# Side-chain replacements in a minibinder against Rhodospirillaceae ferredoxin

The target is a ferredoxin from Rhodospirillaceae.

Target sequence: MTDRAIYPADLATACTKKAGQKYQPSNGTEGWCFIEAWCVDCARDAAHRADPALGDGCAILATTMALRVDDEDYPIEWQFGPDGQPRCTAFTAEGMPERCHHTDDLFGGGS

Starting binder sequence: QNFLAFYKRQLRFLKRRYGPGVSEKEVERLYRIALEELKEIAKKKSPYEGWNDMKEVLRRFYREIEELRRR

Predicted starting complex, target first:
């Protein structure tokens, strides 16, 4: 099963009762695990990946970094899923993979 | 990974999102203070060690803007 799970199965099971509730990582290790599982593949963060110094990143990510989970403006998009795993419901896979290169090496190599 | 650049972009976003409607001069002053604090943390700590420190800089920036907004 390929998924973006960051919790061990027993912790996820314990969190299934929190489905739909806002999620905020408890520490830096969990925070970076979540970002690596979701944000690094997300189209909302693509401009930052293309230009780390100047590119705008995901607004949801920026807001979760500055607000408390009990703030009204804290993004609901970061929430516990039905399986108890943290997720981003606004996740959008980057839609321009290298496979779209016309004569490119990636398609030629992959076909 | 550009650890500092990650938090600088978050700070830029917060200024753009929450700065309107309050004194531009005060927002710029708060922004500059926060930026220097991010730079100092990035000099001393790894991405994992600096996570909470960097978040606290961003949280304080947000709180200080909200205090200005309350007039």
């Amino acid at each position: 099963m390929t998924d973006r799970a960051i919790y061990p199965a027993d912790l996820a099971t314990a969190c299934t009762k929190k489905a739909g509730q806002k999620y905020q990582p408890s520490n830096g290790t969990e925070g970076w695990c979540f970002i690596e599982a979701w944000c690094v593949d997300c189209a909302r963060d693509a401009a930052h990946r293309a230009d780390p110094a100047l590119g705008d990143g995901c607004a949801i990510l920026a807001t979760t970094m500055a607000l408390r989970v009990d703030d009204e403006d804290y993004p609901i998009e970061w929430q516990f899923g039905p399986d108890g795993q943290p997720r981003c419901t606004a996740f959008t896979a980057e839609g321009m993979p290298e496979r779209c290169h016309h004569t490119d090496d990636l398609f030629g190599g992959g076909s | 990974q550009n650890f500092l650049a990650f938090y600088k972009r978050q700070l830029r976003f917060l200024k753009r999102r929450y700065g309107p409607g309050v004194s531009e001069k005060e927002v710029e002053r708060l922004y500059r203070i926060a930026l220097e604090e991010l730079k100092e943390i990035a000099k001393k700590k790894s991405p994992y060690e600096g996570w909470n420190d960097m978040k606290e800089v961003l949280r304080r920036f947000y709180r200080e803007i909200e205090e200005l907004r309350r007039r």

All structures and effects on binding described here are computed, and none has been measured.

## Gln1Glu

The first mutant places glutamate at the binder's N-terminus, where Gln1 has no lasting contact with the target. The replacement is predicted to be harmless, and the starting design remains the reference, the best design so far. Glu1 also stays clear of the target, which probably explains why its charge matters little.

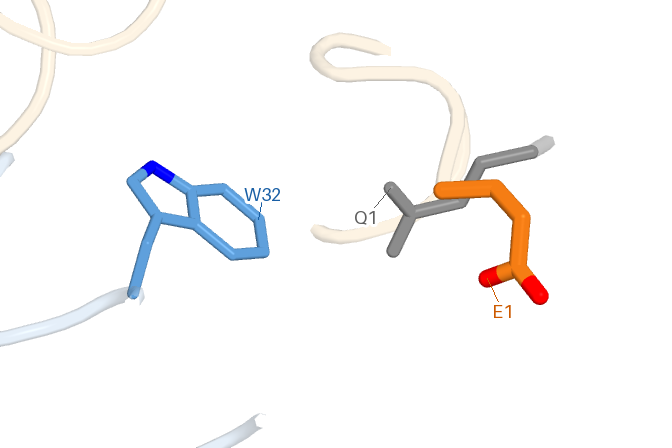
Gln1Glu is shown with target Trp32, with the old side chain in gray, the new one in orange and target residues in blue. Each close-up shows one of several predicted models, with close polar atoms joined by dashes; the discussion ignores those that don't recur across predictions.

## Trp51Ile

Trp51, in the binder's third helix, lies against target Asn27, Gly28, Gly31, Trp32, Ile35 and Met65. Isoleucine here is predicted to be very harmful, and the reference keeps tryptophan. The mutant cannot be placed on the target with confidence. Glycines leave room for a broad, flat ring to approach the target's backbone, and a short branched side chain probably cannot cover that surface.

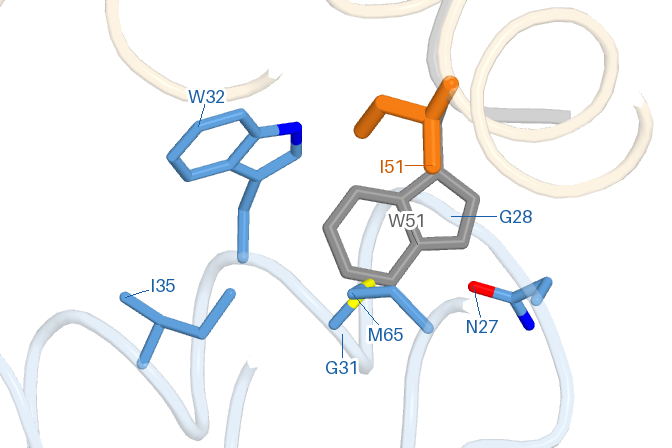
Trp51Ile is shown with target Asn27, Gly28, Gly31, Trp32, Ile35 and Met65.

## Arg59Val

Binder Arg59, also in the third helix, touches target Ala66. Its replacement by valine is predicted to be helpful, and this mutant becomes the reference. Val59 keeps the contact, while binder Lys55 gains hydrogen bonds to the backbone of target Thr64 and Leu67. A compact nonpolar group may suit alanine better and let the helix settle. The gain comes although binder Gln10 loses a hydrogen bond to the target's Ala62 backbone and binder Arg63 nears the like-charged target Arg68.

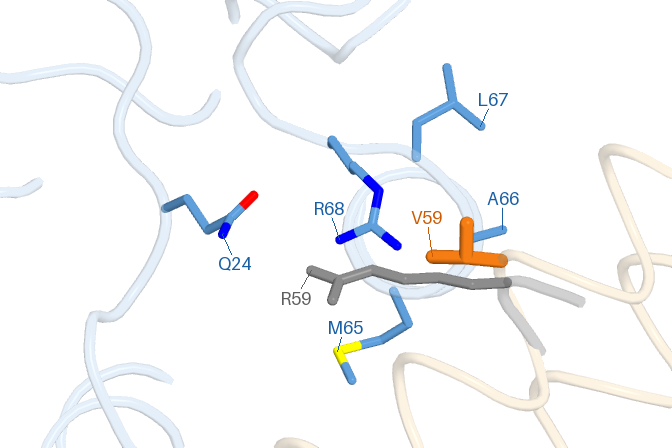
Arg59Val is shown with target Gln24, Met65, Ala66, Leu67 and Arg68.

## Arg9Thr

In the binder's first helix, Arg9 forms a salt bridge with target Asp45 and both rests against and hydrogen-bonds to target His48. Threonine is predicted to be helpful and is carried forward. The salt bridge disappears, but Thr9 preserves the His48 interactions and adds a hydrogen bond to the backbone of target Pro52. A short polar side chain may make these bonds at less cost in flexibility than arginine.

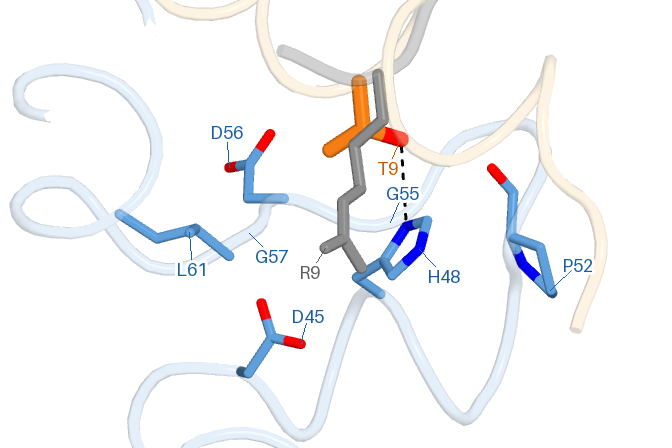
Arg9Thr is shown with target Asp45, His48, Pro52, Gly55, Asp56, Gly57 and Leu61.

## Leu14Arg

Leu14 of the binder's first helix sits against target Ala66. Arginine in its place is predicted to be severely harmful, so the reference is unchanged. No reliable bound arrangement emerges. The likely difficulty is that a long, charged side chain is forced into a nonpolar contact.

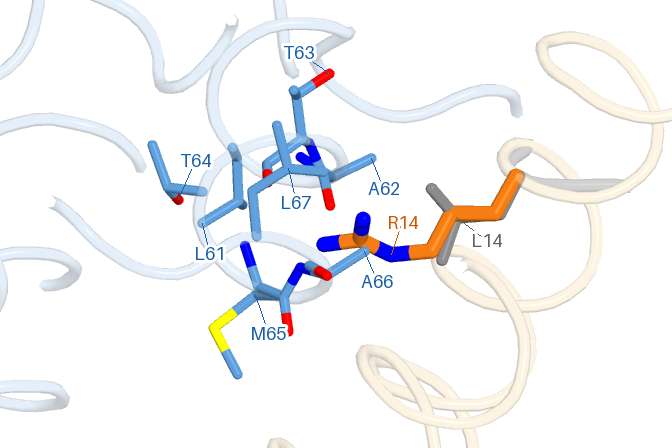
Leu14Arg, laid onto the reference's pose, is shown with target Leu61, Ala62, Thr63, Thr64, Met65, Ala66 and Leu67.

## Trp51Tyr

This mutant substitutes tyrosine for binder Trp51, which in the current reference reaches target Pro25 as well as its earlier partners. The change is predicted to be strongly harmful and is dropped. Tyr51 retains target Pro25, Gly28, Gly31, Ile35 and Met65 but misses Asn27 and Trp32. Binder Pro47 now leans on target Trp32 without its backbone hydrogen bond, and a new bond from binder Tyr48 to target Glu36 does not compensate. Aromatic character alone seems insufficient without the breadth of the indole.

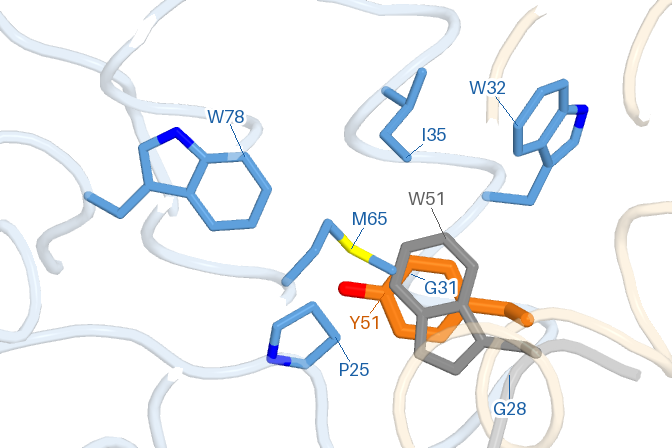
Trp51Tyr is shown with target Pro25, Gly28, Gly31, Trp32, Ile35, Met65 and Trp78.

## Gln10Leu

Gln10, in the binder's first helix, contacts target Leu61 and Ala62. Leucine is predicted to be harmful, and glutamine stays. Leu10 keeps these partners and reaches target Met65, but binder Tyr7 loses its own contact with Met65. The added nonpolar bulk may simply displace a useful neighbor.

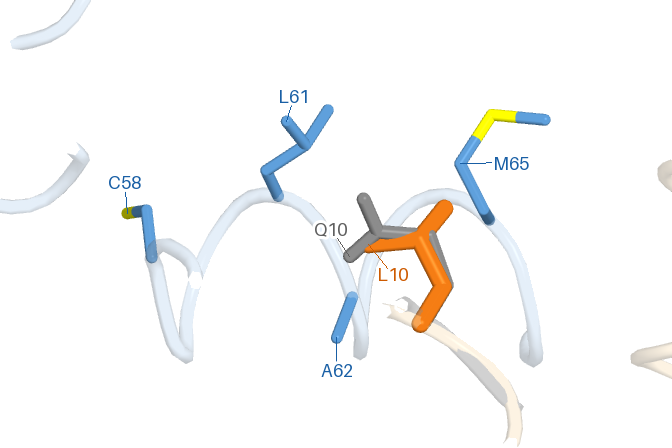
Gln10Leu is shown with target Cys58, Leu61, Ala62 and Met65.

## Ala5Lys

Near the start of the first helix, binder Ala5 meets Pro52 in a target loop. Replacing it with lysine is predicted to be harmful, and the reference stands. Lys5 finds no stable partner, and binder Gln10 leaves target Leu61, although binder Val59 picks up target Leu67. The long, charged chain probably favors solvent over the proline ring.

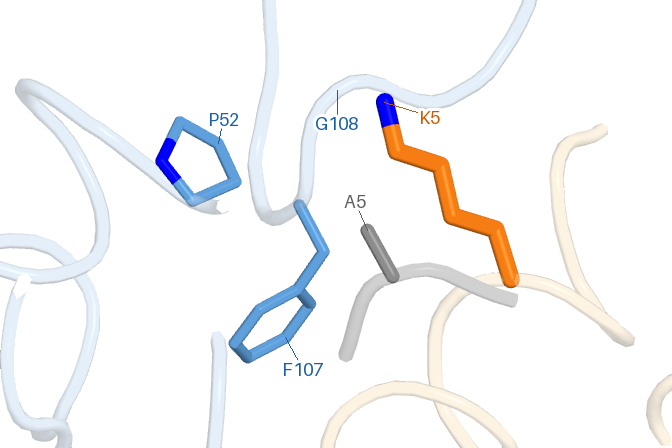
Ala5Lys is shown with target Pro52, Phe107 and Gly108.

## Trp51Glu

Here glutamate replaces binder Trp51, the residue spanning the target surface around Gly28, Gly31, Trp32 and Met65. The replacement is predicted to be highly harmful and is not kept. The binding position becomes uncertain. Like isoleucine and tyrosine, glutamate is smaller than tryptophan, and it would also bring a charge onto a largely nonpolar patch.

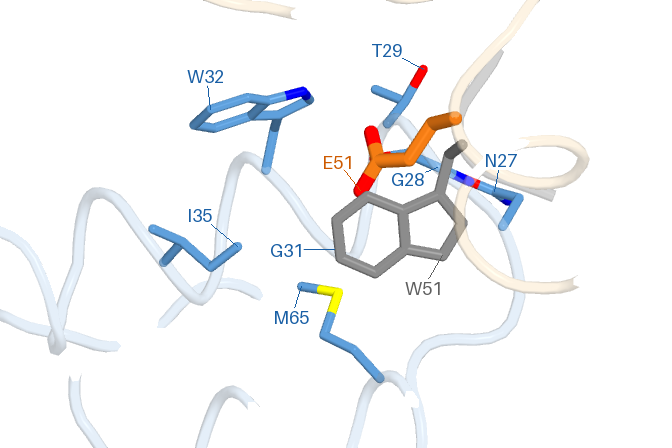
Trp51Glu is shown with target Asn27, Gly28, Thr29, Gly31, Trp32, Ile35 and Met65.

## Lys55Leu

From the third helix, binder Lys55 runs along target Met65 and hydrogen-bonds to the backbone of target Thr64 and Leu67. Leucine is predicted to be very harmful, leaving the reference as it is. Leu55 still touches Met65 but cannot form the hydrogen bonds. Also lost are the salt bridge from binder Glu56 to target Arg68, the bond from binder Pro47 to target Trp32, and the contact of binder Trp51 with target Pro25. Lysine's amino group seems to hold this helix in place at the end of a target helix, where backbone carbonyls are typically exposed.

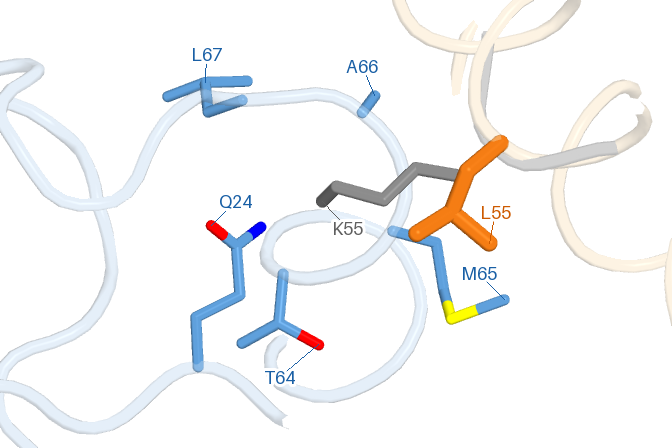
Lys55Leu is shown with target Gln24, Thr64, Met65, Ala66 and Leu67.

## Ala5Asn

Binder Ala5, which rests on target Pro52, is changed to asparagine. This is predicted to be harmless but brings no clear gain, so alanine is retained. Asn5 maintains the proline contact, and binder Thr9 additionally touches target Asp56. Taken with the lysine mutant, this suggests that a short side chain can stay against the proline even if polar.

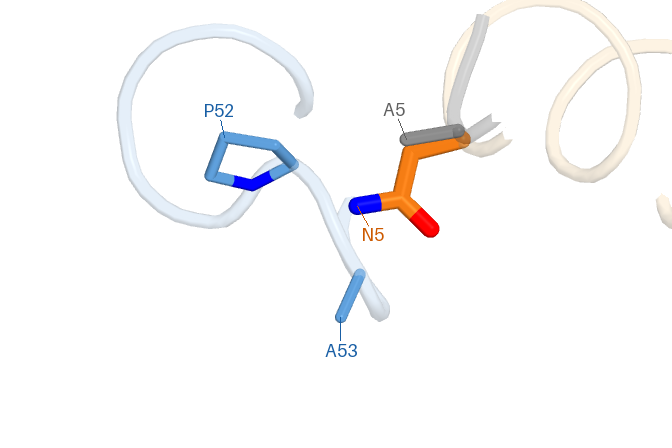
Ala5Asn is shown with target Pro52 and Ala53.

## Tyr18Ser

Tyr18, late in the binder's first helix, only grazes target Thr63 and Leu67. Trimming it to serine is predicted to be neutral, and the reference does not change. Ser18 has no persistent target contact, while binder Tyr62 gains one with target Ala66. The ring at position 18 apparently contributes little to the interface.

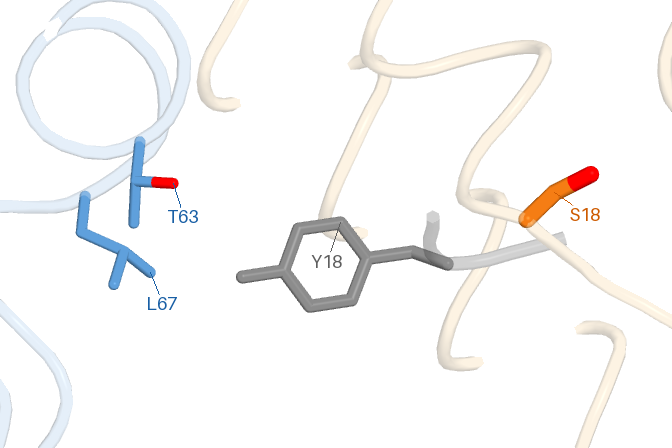
Tyr18Ser is shown with target Thr63 and Leu67.

## Lys55Tyr

Tyrosine takes the place of binder Lys55, which contacts target Met65 and bonds to the backbone of target Thr64 and Leu67. The mutant is set aside, as the change is predicted to be severely harmful. It yields no dependable model of the complex. Although tyrosine can donate a hydrogen bond, it shares leucine's lack of a flexible, positively charged tip, which this site probably requires.

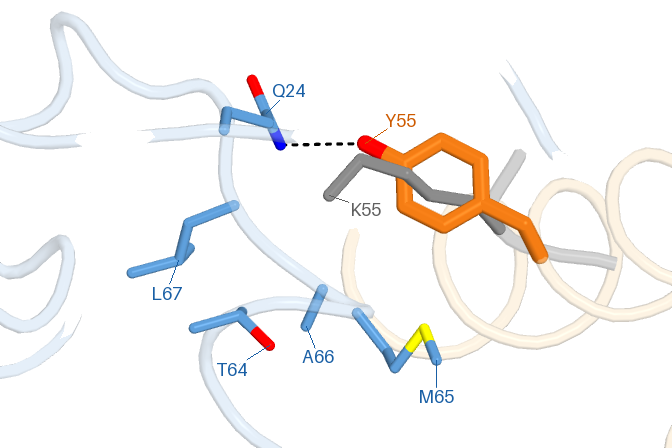
Lys55Tyr is shown with target Gln24, Thr64, Met65, Ala66 and Leu67.

## Arg12Trp

Arg12 of the binder's first helix lies along target Leu54 and hydrogen-bonds to the backbone of target Ala53 and Gly55. Tryptophan is predicted to be strongly harmful, and arginine is kept. Trp12 makes no consistent contact with the target. A guanidinium group can engage several carbonyls of a loop at once, which a rigid indole is unlikely to reproduce.

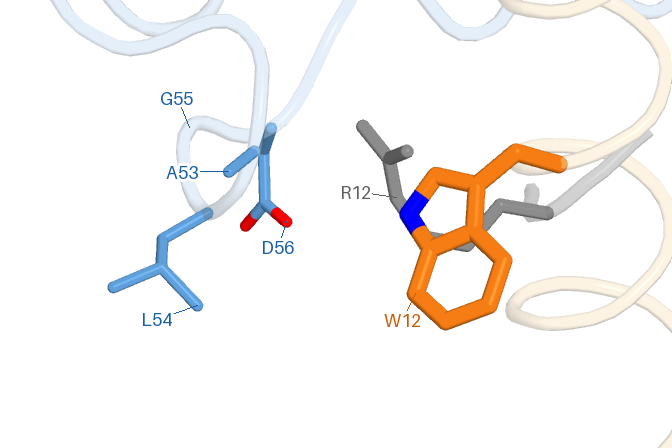
Arg12Trp is shown with target Ala53, Leu54, Gly55 and Asp56.

## Tyr7Arg

Binder Tyr7, in the first helix, touches target Trp32 and Met65. Exchanging it for arginine is predicted to be very harmful, and the exchange is not adopted. Arg7 leaves Trp32 and only brushes Met65, while binder Gln10 shifts from target Leu61 to Met65. A new hydrogen bond from binder Lys55 to target Gln24 does not make up the loss. An aromatic ring likely suits these hydrophobic partners better than a charged chain does.

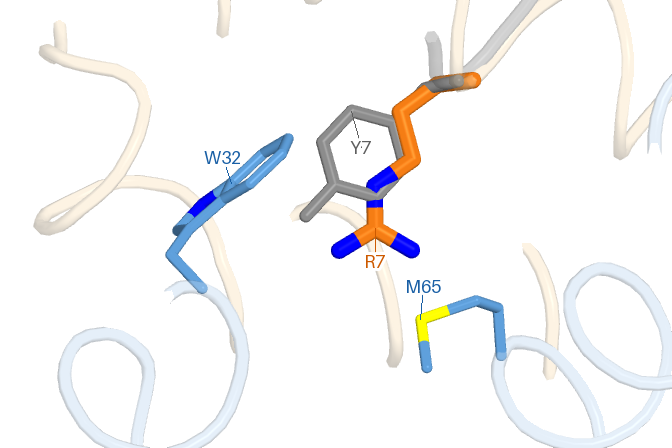
Tyr7Arg is shown with target Trp32 and Met65.

## Leu14Ile

Binder Leu14, against target Ala66, is replaced by its isomer isoleucine. The change is predicted to be helpful and enters the reference. Ile14 keeps the Ala66 contact, while binder Gln10 loses target Leu61 and binder Glu56 loses its salt bridge to target Arg68. These contacts do not explain the gain. Given the arginine mutant, the site appears to prefer an aliphatic group, and isoleucine may fit it more closely.

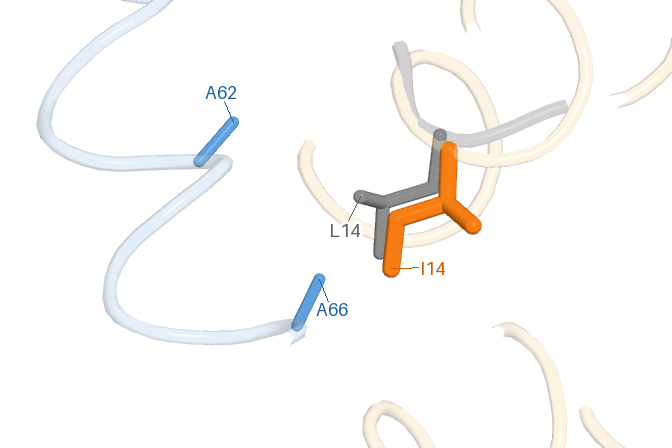
Leu14Ile is shown with target Ala62 and Ala66.

## Tyr62Arg

In the third helix, binder Tyr62 rests against target Leu67. Arginine here is predicted to be helpful, making this mutant the reference. Arg62 contacts both Ala66 and Leu67 of the target and hydrogen-bonds to the Ala66 backbone. Binder Val59 gains target Leu67, and the salt bridge between binder Glu56 and target Arg68 returns. Arginine's aliphatic stem probably preserves the packing while its tip reaches a carbonyl at the end of the target helix.

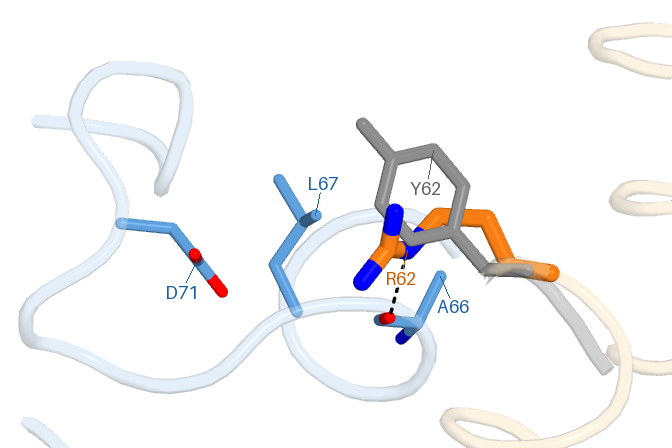
Tyr62Arg is shown with target Ala66, Leu67 and Asp71.

## Final design

The best design overall combines Arg9Thr, Leu14Ile, Arg59Val and Tyr62Arg. It is predicted to bind far better than the starting design, and its interface is modelled with confidence.

Final binder sequence: QNFLAFYKTQLRFIKRRYGPGVSEKEVERLYRIALEELKEIAKKKSPYEGWNDMKEVLVRFRREIEELRRR

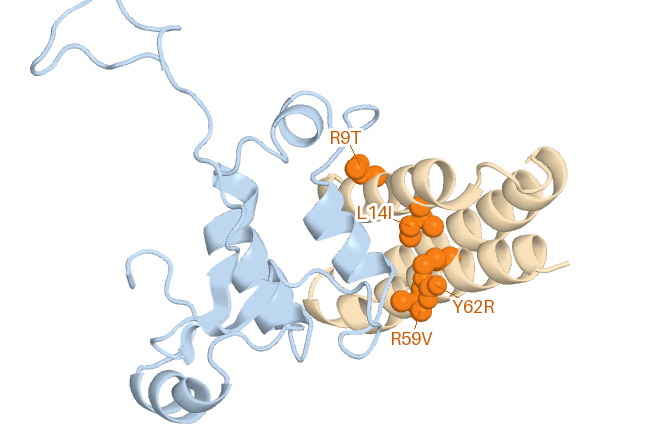
The whole final complex is shown with the target in pale blue, the binder in pale orange and the side chains that differ from the start as orange spheres.

## What the predictions favor

The predictions favor broad aromatic coverage of the target surface around Gly28, Gly31, Trp32, Ile35 and Met65. Binder Trp51 provides it, and isoleucine, tyrosine and glutamate are all poor substitutes. Binder Tyr7 supports it at target Trp32 and Met65. Binder Phe3, Phe6, Phe13, Tyr48 and Leu58 add further packing in the model but are untested. Against target Ala66, compact aliphatic side chains are preferred, as in binder Ile14 and Val59.

Exposed target backbone calls for hydrogen-bond donors of suitable reach. Binder Arg12 serves the loop from Ala53 to Gly55, binder Lys55 and Arg62 serve the stretch from Thr64 to Leu67, and the short binder Thr9 serves His48 and Pro52. Binder position 5 favors a short side chain, while positions 1 and 18 tolerate the replacements tried.

The changes to avoid are shrinking binder Trp51, putting arginine at binder position 7 or 14 or lysine at 5, and trading binder Arg12 or Lys55 for hydrophobic or aromatic residues. Extra nonpolar contact is not enough in itself, as the predictions prefer glutamine to leucine at binder position 10.